Target, an RNA polymerase sigma-70 region 2 domain-containing protein from Cytophagales: MKNEELFLKKLIQNDKAAVKEIFQANVPLLLKYGHRFTNDVSLVDECLVAVFIDLWKNRATLAQNKSIKIYLLETLRHKIEEKLSQLQLKRA

Starting antibody Fv, with heavy (HC) and light (LC) chains each numbered sequentially: VH: QVQLVQSGAEVKKPGESLKISCKGSGYSGTRYLIGWVRQKPGKGLEWVGIINISNSETRYSPSFQGLVTFSADKSSSTAYLQWSSLQASDTAIYYCARQDVFNDGGALDVWGQGTTVTVSS VL: QSVLTQPPSASGTPGQRVTISCSGGSSNIGSNYVNWYQQLPATAPKLLIYNNNKRASGVSDRFSGSKSGTSASLAISGLQSVDEADYFCAARDSITGLTLFGGGTKLTVL

Folding the sequences together gives this model.
Amino acid sequence: MKNEELFLKKLIQNDKAAVKEIFQANVPLLLKYGHRFTNDVSLVDECLVAVFIDLWKNRATLAQNKSIKIYLLETLRHKIEEKLSQLQLKRA
Amino acid sequence: QVQLVQSGAEVKKPGESLKISCKGSGYSGTRYLIGWVRQKPGKGLEWVGIINISNSETRYSPSFQGLVTFSADKSSSTAYLQWSSLQASDTAIYYCARQDVFNDGGALDVWGQGTTVTVSS
Amino acid sequence: QSVLTQPPSASGTPGQRVTISCSGGSSNIGSNYVNWYQQLPATAPKLLIYNNNKRASGVSDRFSGSKSGTSASLAISGLQSVDEADYFCAARDSITGLTLFGGGTKLTVL
């Protein structure tokens, strides 16, 4: 099964429809994963938007060595880490 | 495996500058903040502040604001604590310790061995 | 300085249960998790209890933590000579966002 390789190929060809489809297909997983780290709904939603932006910006490099799903999950975790760090630093 | 290794003891005179280091290894640098804690001889623990090594954002205790500067080198996972002009009252052990961003209780779960700073005429 | 209050000393004999108190206010202990640190003589502090009552990795189940209102307590059961150390509570303050430490309690095992 080479569906992920096909999606990655479409991403590096700047196929906006492919980016939208991949993101939409993964939104339920990303929400579930994000809420493992925090109960803050708006924070997870903000991070989810940032993940979509990062997918588009980094689409050319994704074809090299990672699954889309792993990339999205790792990116979401890193965005949540950054937001929680900012909250810890700025809550004074 | 998880370690914070601090630079060696320092003996300085008042007015001299100093930069001490805290190098982390064995963990993901984006998940943790680095806190600095002072302990004067025979005294308790004092929170100096905290830094995010990944983006250099900092938070200082008001007691230390303007007296010390935090910095970081994210490529080497190293945090720094710096004085531009040491005073005798800066004589203490300085610890670094890490804080998990996913733990909202602020626990410092791994500590460096401490750097002893002695400032005397 | 410390805004969390601990007794400056505590003592017990081997095998006893001892407790160390930590008092604060509504903006710190009352609103936030309490952590406990052990500092053995001439060593760095070590995380003992986090989030009020959870033991850090490798910490004996002889150590337990609790919180009620604006006070927290560390309990040590089956006291041993190796428990002789300084113990510090800590909590974030929601108003200032700073980490507060207690003044420390020196535990002597008689």

All structures and binding effects described here are computed predictions, with none measured in the laboratory.

## Round 1

HC V101 rests against target E81, L84 and S85, and its backbone hydrogen-bonds to Q88, which HC N103 only grazes. How does HC V101H/N103H compare with the starting design?

Prediction: It ranks lower, and the starting design remains the incumbent. The complex cannot be modelled reliably, so the new contacts are unknown. Histidine may be too bulky or polar for valine's place, though either change could be responsible.

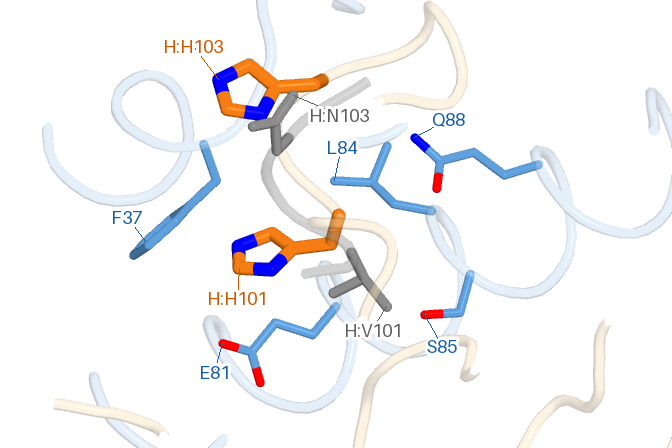
HC V101H/N103H near target E81, L84, S85 and Q88, with old side chains gray, new ones orange and target residues blue. Throughout, dashed lines are the polar contacts of just the one model drawn; the text counts only contacts that most of the models share.

## Round 2

HC R31 brushes target E81, while HC F102 lies against F37, E81 and L84. What does HC R31Q/F102W do?

Prediction: The pair is predicted to be harmful and yields no dependable structure. Tryptophan may be too wide for this patch, or removing a positive charge near E81 may be costly.

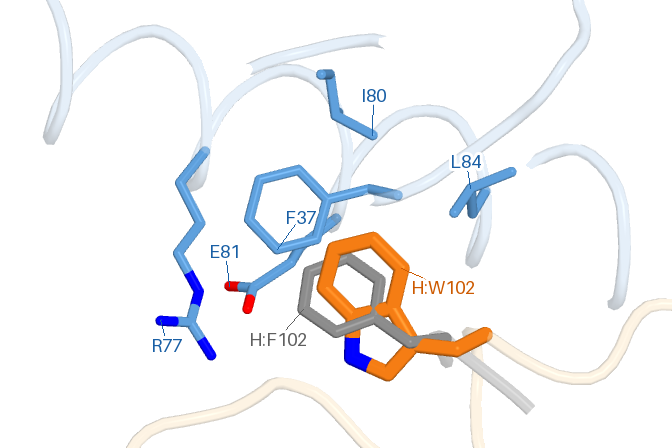
HC F102W beside target F37, E81 and L84.

## Round 3

HC T30 hydrogen-bonds to target E81, and HC V101 contacts E81, L84 and S85. How does HC T30N/V101Q fare?

Prediction: Predicted affinity is lower, and the binding geometry is uncertain. Both changes replace a compact, branched side chain with an amide, which could disturb either the hydrogen bond or the fit against L84.

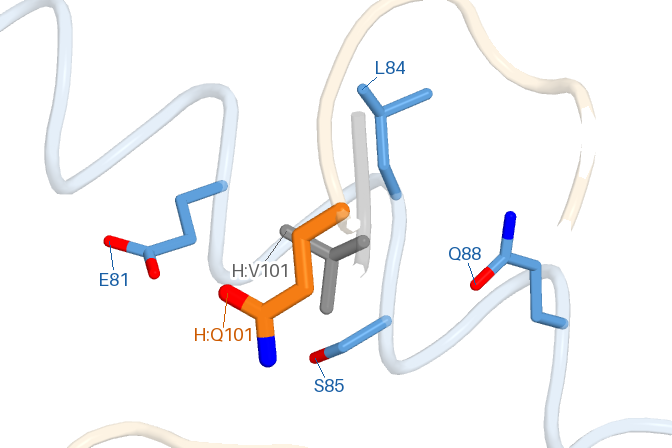
HC V101Q beside target E81, L84, S85 and Q88.

## Round 4

HC L33 sits at the margin of target S85 and Q88, and HC Q99 hydrogen-bonds to Q88. What is the effect of HC L33Q/Q99L?

Prediction: The predicted effect is negative, with no trustworthy model of the complex. Leucine cannot make glutamine's side-chain hydrogen bond, and position 33 loses its nonpolar character. Either might explain the result.

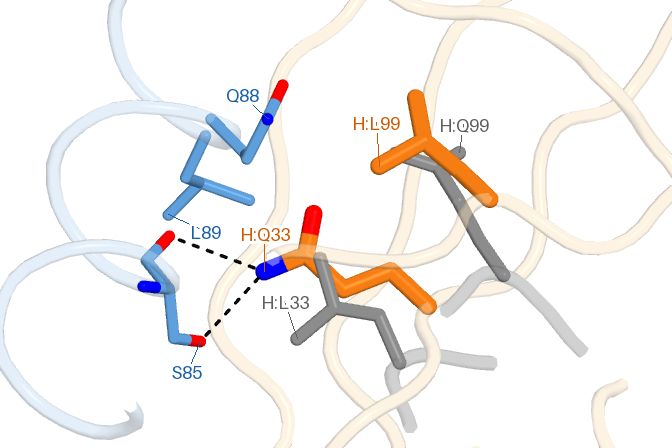
HC L33Q/Q99L near target S85, Q88 and L89.

## Round 5

LC G97, in CDR-L3, makes only glancing contact with target R91 and A92. Where does LC G97P rank?

Prediction: It ranks far higher and becomes the incumbent. The proline settles against R91. HC D104 gains a hydrogen bond to Q88 and a backbone hydrogen bond to R91, and HC L33 reaches L89, although HC Q99 loses its bond to Q88. Proline probably stiffens the loop while giving the long arginine side chain a surface to lie on.

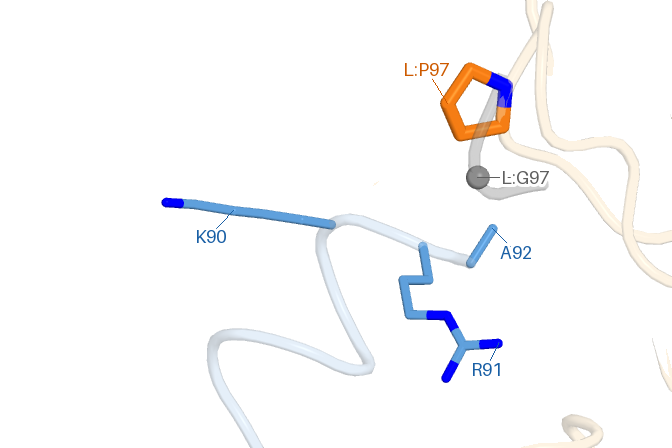
LC G97P beside target K90, R91 and A92.

## Round 6

HC R31, in CDR-H1, is only loosely in touch with target E81. What happens with HC R31Y?

Prediction: The design ranks worse than the incumbent. The tyrosine lies against E82, and HC Y27 gains a hydrogen bond to E81. However, the bonds from HC T30 to E81 and from HC D104 to Q88 disappear, as does the contact of HC R59 with L89. The ring seems to shift the interface, and arginine's charge may have suited this acidic stretch.

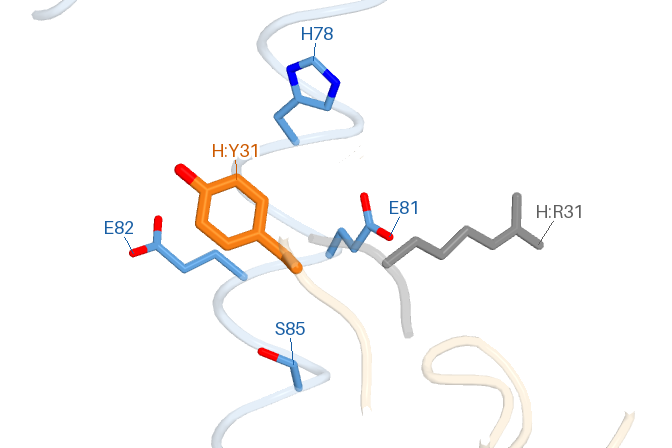
HC R31Y near target H78, E81 and E82, with the old binder overlaid on the new pose.

## Round 7

HC T58 skims target L89, and HC F102 covers F37, E81 and L84. How does HC T58A/F102Y compare?

Prediction: This pair is predicted to be helpful and is carried forward. Y102 keeps the ring's contacts and adds a hydrogen bond to E81, while A58 stays peripheral. HC V101 gains contact with E81, and HC L33 draws away from Q88 and L89. The tyrosine hydroxyl is a plausible source of the gain, but neither change is tested alone.

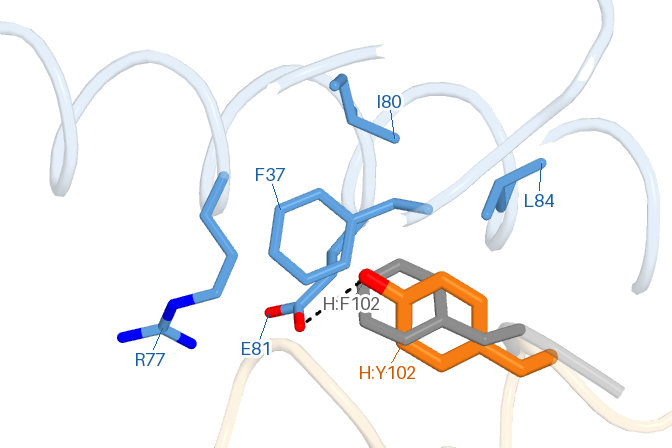
HC F102Y among target F37, R77, E81 and L84.

## Round 8

HC L33 leans on target S85, whereas HC S54 has no consistent partner on the target. What follows from HC L33A/S54N?

Prediction: Predicted affinity falls, so the incumbent stands. A33 loses S85 and just reaches L89, and N54 merely grazes E82. A new hydrogen bond from HC N52 to E82 apparently does not compensate, perhaps because alanine leaves a gap against the helix.

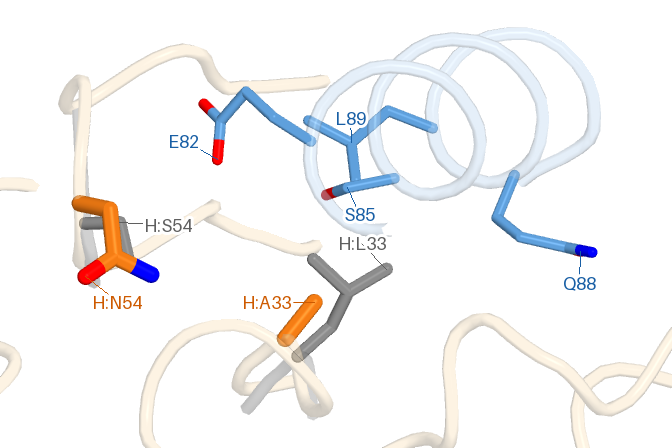
HC L33A/S54N near target E82, S85 and L89.

## Round 9

HC N52, in CDR-H2, hydrogen-bonds to target S85. What does HC N52S do?

Prediction: The change is predicted to be harmless, ranking about level with the incumbent, and is not adopted. Serine only brushes S85 and L89, but HC L33 regains contact with Q88 and L89. That closer fit may offset the lost bond.

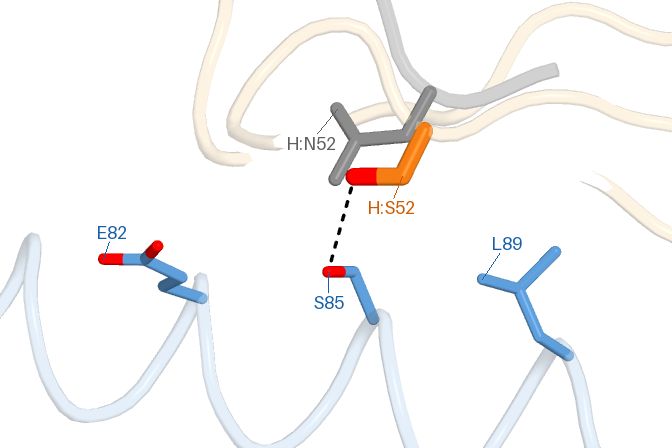
HC N52S beside target E82, S85 and L89.

## Round 10

HC D104 hydrogen-bonds to target Q88 and holds R91 through a salt bridge and a backbone hydrogen bond. LC D93 lies at the fringe of R91. How does HC D104A/LC D93L fare?

Prediction: It ranks lower. A104 keeps only a faint contact with Q88, L93 has no lasting partner, and LC P97 loses its contact with R91. New hydrogen bonds involving the backbone form around Q88, but removing negative charge near R91 probably outweighs them.

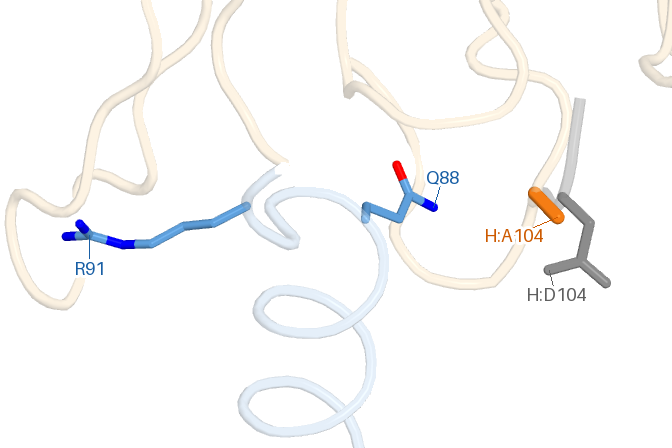
HC D104A beside target Q88 and R91.

## Round 11

HC Y102 sits against target F37, E81 and L84 and hydrogen-bonds to E81, while LC P97 supports R91. What is the effect of HC Y102D/LC P97E?

Prediction: The predicted effect is strongly negative, and no reliable complex emerges. Aspartate would bring a negative charge next to E81 and leave the nonpolar patch uncovered. Glutamate could in principle attract R91, but gives up proline's rigidity. Their separate costs are unknown.

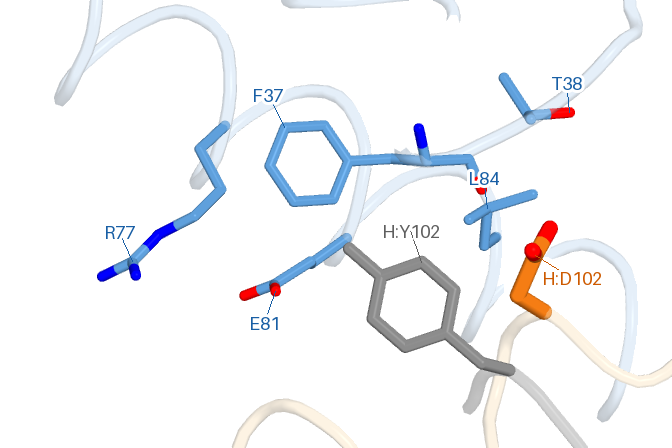
HC Y102D near target F37, E81 and L84.

## Round 12

HC L33 contacts target S85, and HC D104 bonds to Q88 and R91. Where does HC L33F/D104T rank?

Prediction: It ranks far worse. F33 spreads across S85, Q88 and L89, but T104 lets go of R91 and hardly reaches Q88. HC T30 also loses H78 and E81, and HC N103 loses its backbone bond to Q88. The missing salt bridge is a likely cause, and the larger ring may also push the helix out of position.

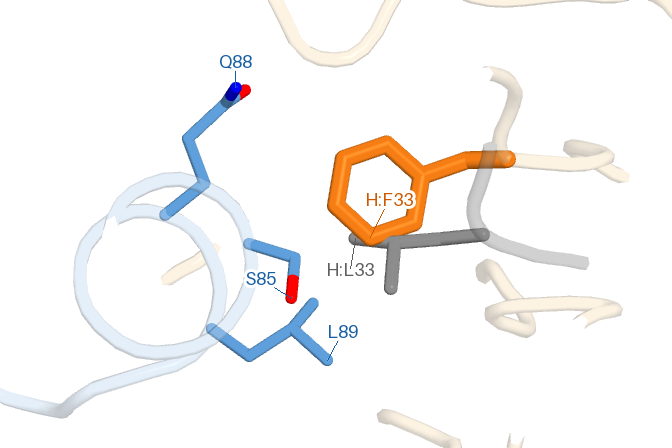
HC L33F against target S85, Q88 and L89.

## Round 13

HC N52 hydrogen-bonds to target S85, and HC N55 only just meets E82. What happens with HC N52S/N55V?

Prediction: Predicted affinity is higher, making this the new incumbent. Here S52 keeps the bond to S85, and V55 nestles against E82. HC L33 extends to Q88 and L89, and HC E57 hydrogen-bonds to Q86, while HC D104 loses its bond to Q88. Since N52S alone is neutral on the same background, the gain points to N55V, alone or together with the serine. Valine probably fits against the carbon portion of the glutamate side chain.

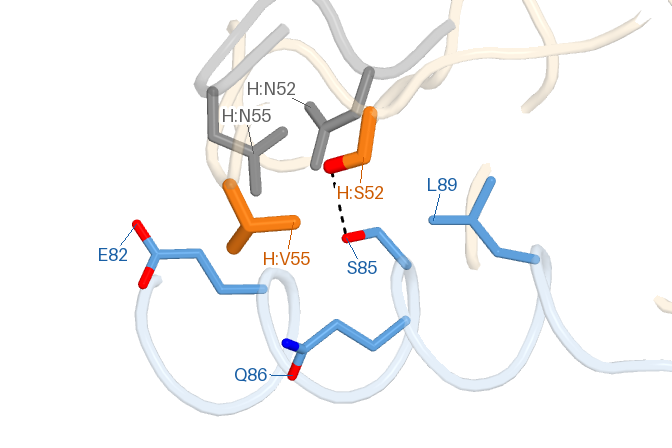
HC N52S/N55V near target E82, S85, Q86 and L89.

## Round 14

HC V101 fits against target E81, L84 and S85, with a backbone bond to Q88, and LC P97 lies along R91. How does HC V101H/LC P97D compare?

Prediction: The pair is predicted to be very harmful, and its placement on the target is unresolved. As in earlier rounds, replacing either residue with a polar one accompanies a poorer result. Crowding at 101 and a looser loop at 97 are both plausible causes.

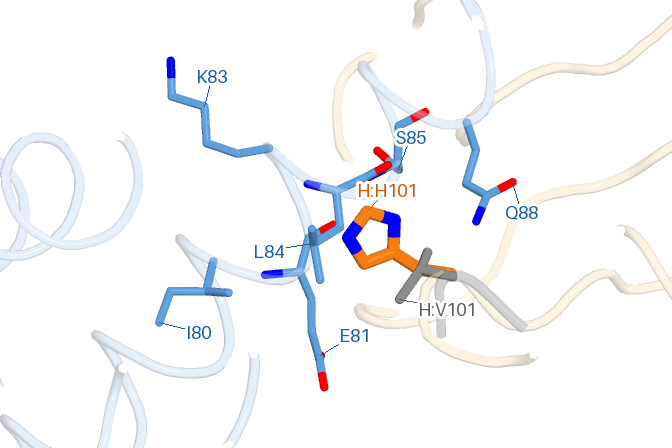
HC V101H near target E81, L84, S85 and Q88, with the variant overlaid on the earlier design's pose.

## Round 15

HC S52 hydrogen-bonds to target S85, and HC S54 lightly touches E82 and S85. What does HC S52T/S54A do?

Prediction: It ranks lower and is set aside. T52 presses against S85 and L89 without the hydrogen bond, and A54 rests on E82. Losing that bond need not be costly, as round 9 shows, so the contacts do not fully explain the drop.

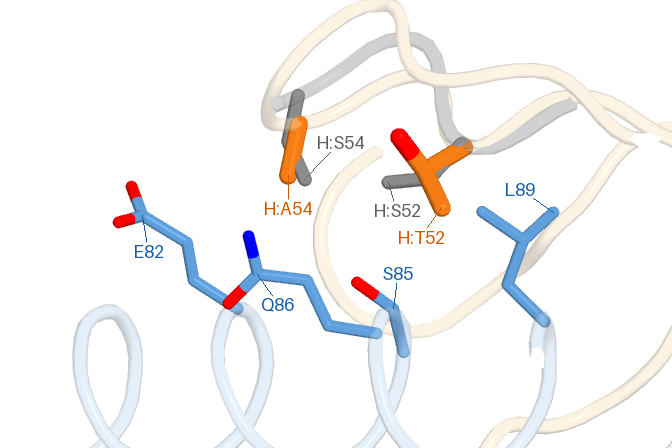
HC S52T/S54A near target E82, S85 and L89.

## What the target wants

The best design comes from round 13 and carries HC N52S/N55V/T58A/F102Y with LC G97P. It ranks far higher than the start, and its interface is predicted with confidence.

Final sequence: VH: QVQLVQSGAEVKKPGESLKISCKGSGYSGTRYLIGWVRQKPGKGLEWVGIISISVSEARYSPSFQGLVTFSADKSSSTAYLQWSSLQASDTAIYYCARQDVYNDGGALDVWGQGTTVTVSS VL: QSVLTQPPSASGTPGQRVTISCSGGSSNIGSNYVNWYQQLPATAPKLLIYNNNKRASGVSDRFSGSKSGTSASLAISGLQSVDEADYFCAARDSITPLTLFGGGTKLTVL

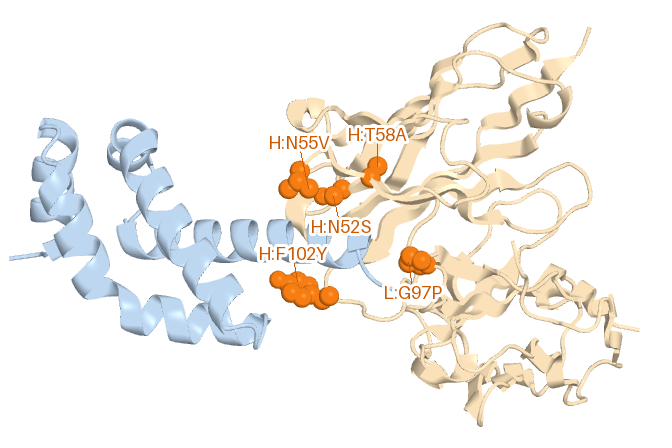
The final complex, with the target pale blue, the binder pale orange and side chains that differ from the start as orange spheres.

The predictions favor a binder that follows the target helix from H78 to L89 and holds R91 just beyond it. Around target F37, E81 and L84, they favor compact valine at HC 101 and an aromatic ring at HC 102, with tyrosine also bonding to E81. HC T30 supplies a further hydrogen bond to E81.

Along target E82, S85 and L89, the preferred set is valine at HC 55, leucine at HC 33 and a small polar residue such as serine at HC 52. HC K74 forms a salt bridge with E82, HC E57 bonds to Q86, and HC R59 lies against L89. Target Q88 takes hydrogen bonds from HC Q99, LC R92 and the CDR-H3 backbone. At R91, the predictions favor aspartate at HC 104 and, most clearly, proline at LC 97.

They disfavor tyrosine at HC 31. On the weaker evidence of paired changes, they also argue against larger polar residues at HC 101, tryptophan or aspartate at HC 102, acids at LC 97, and replacing HC L33 or D104. Added contact alone is a poor guide, since several variants gain it locally and still rank lower.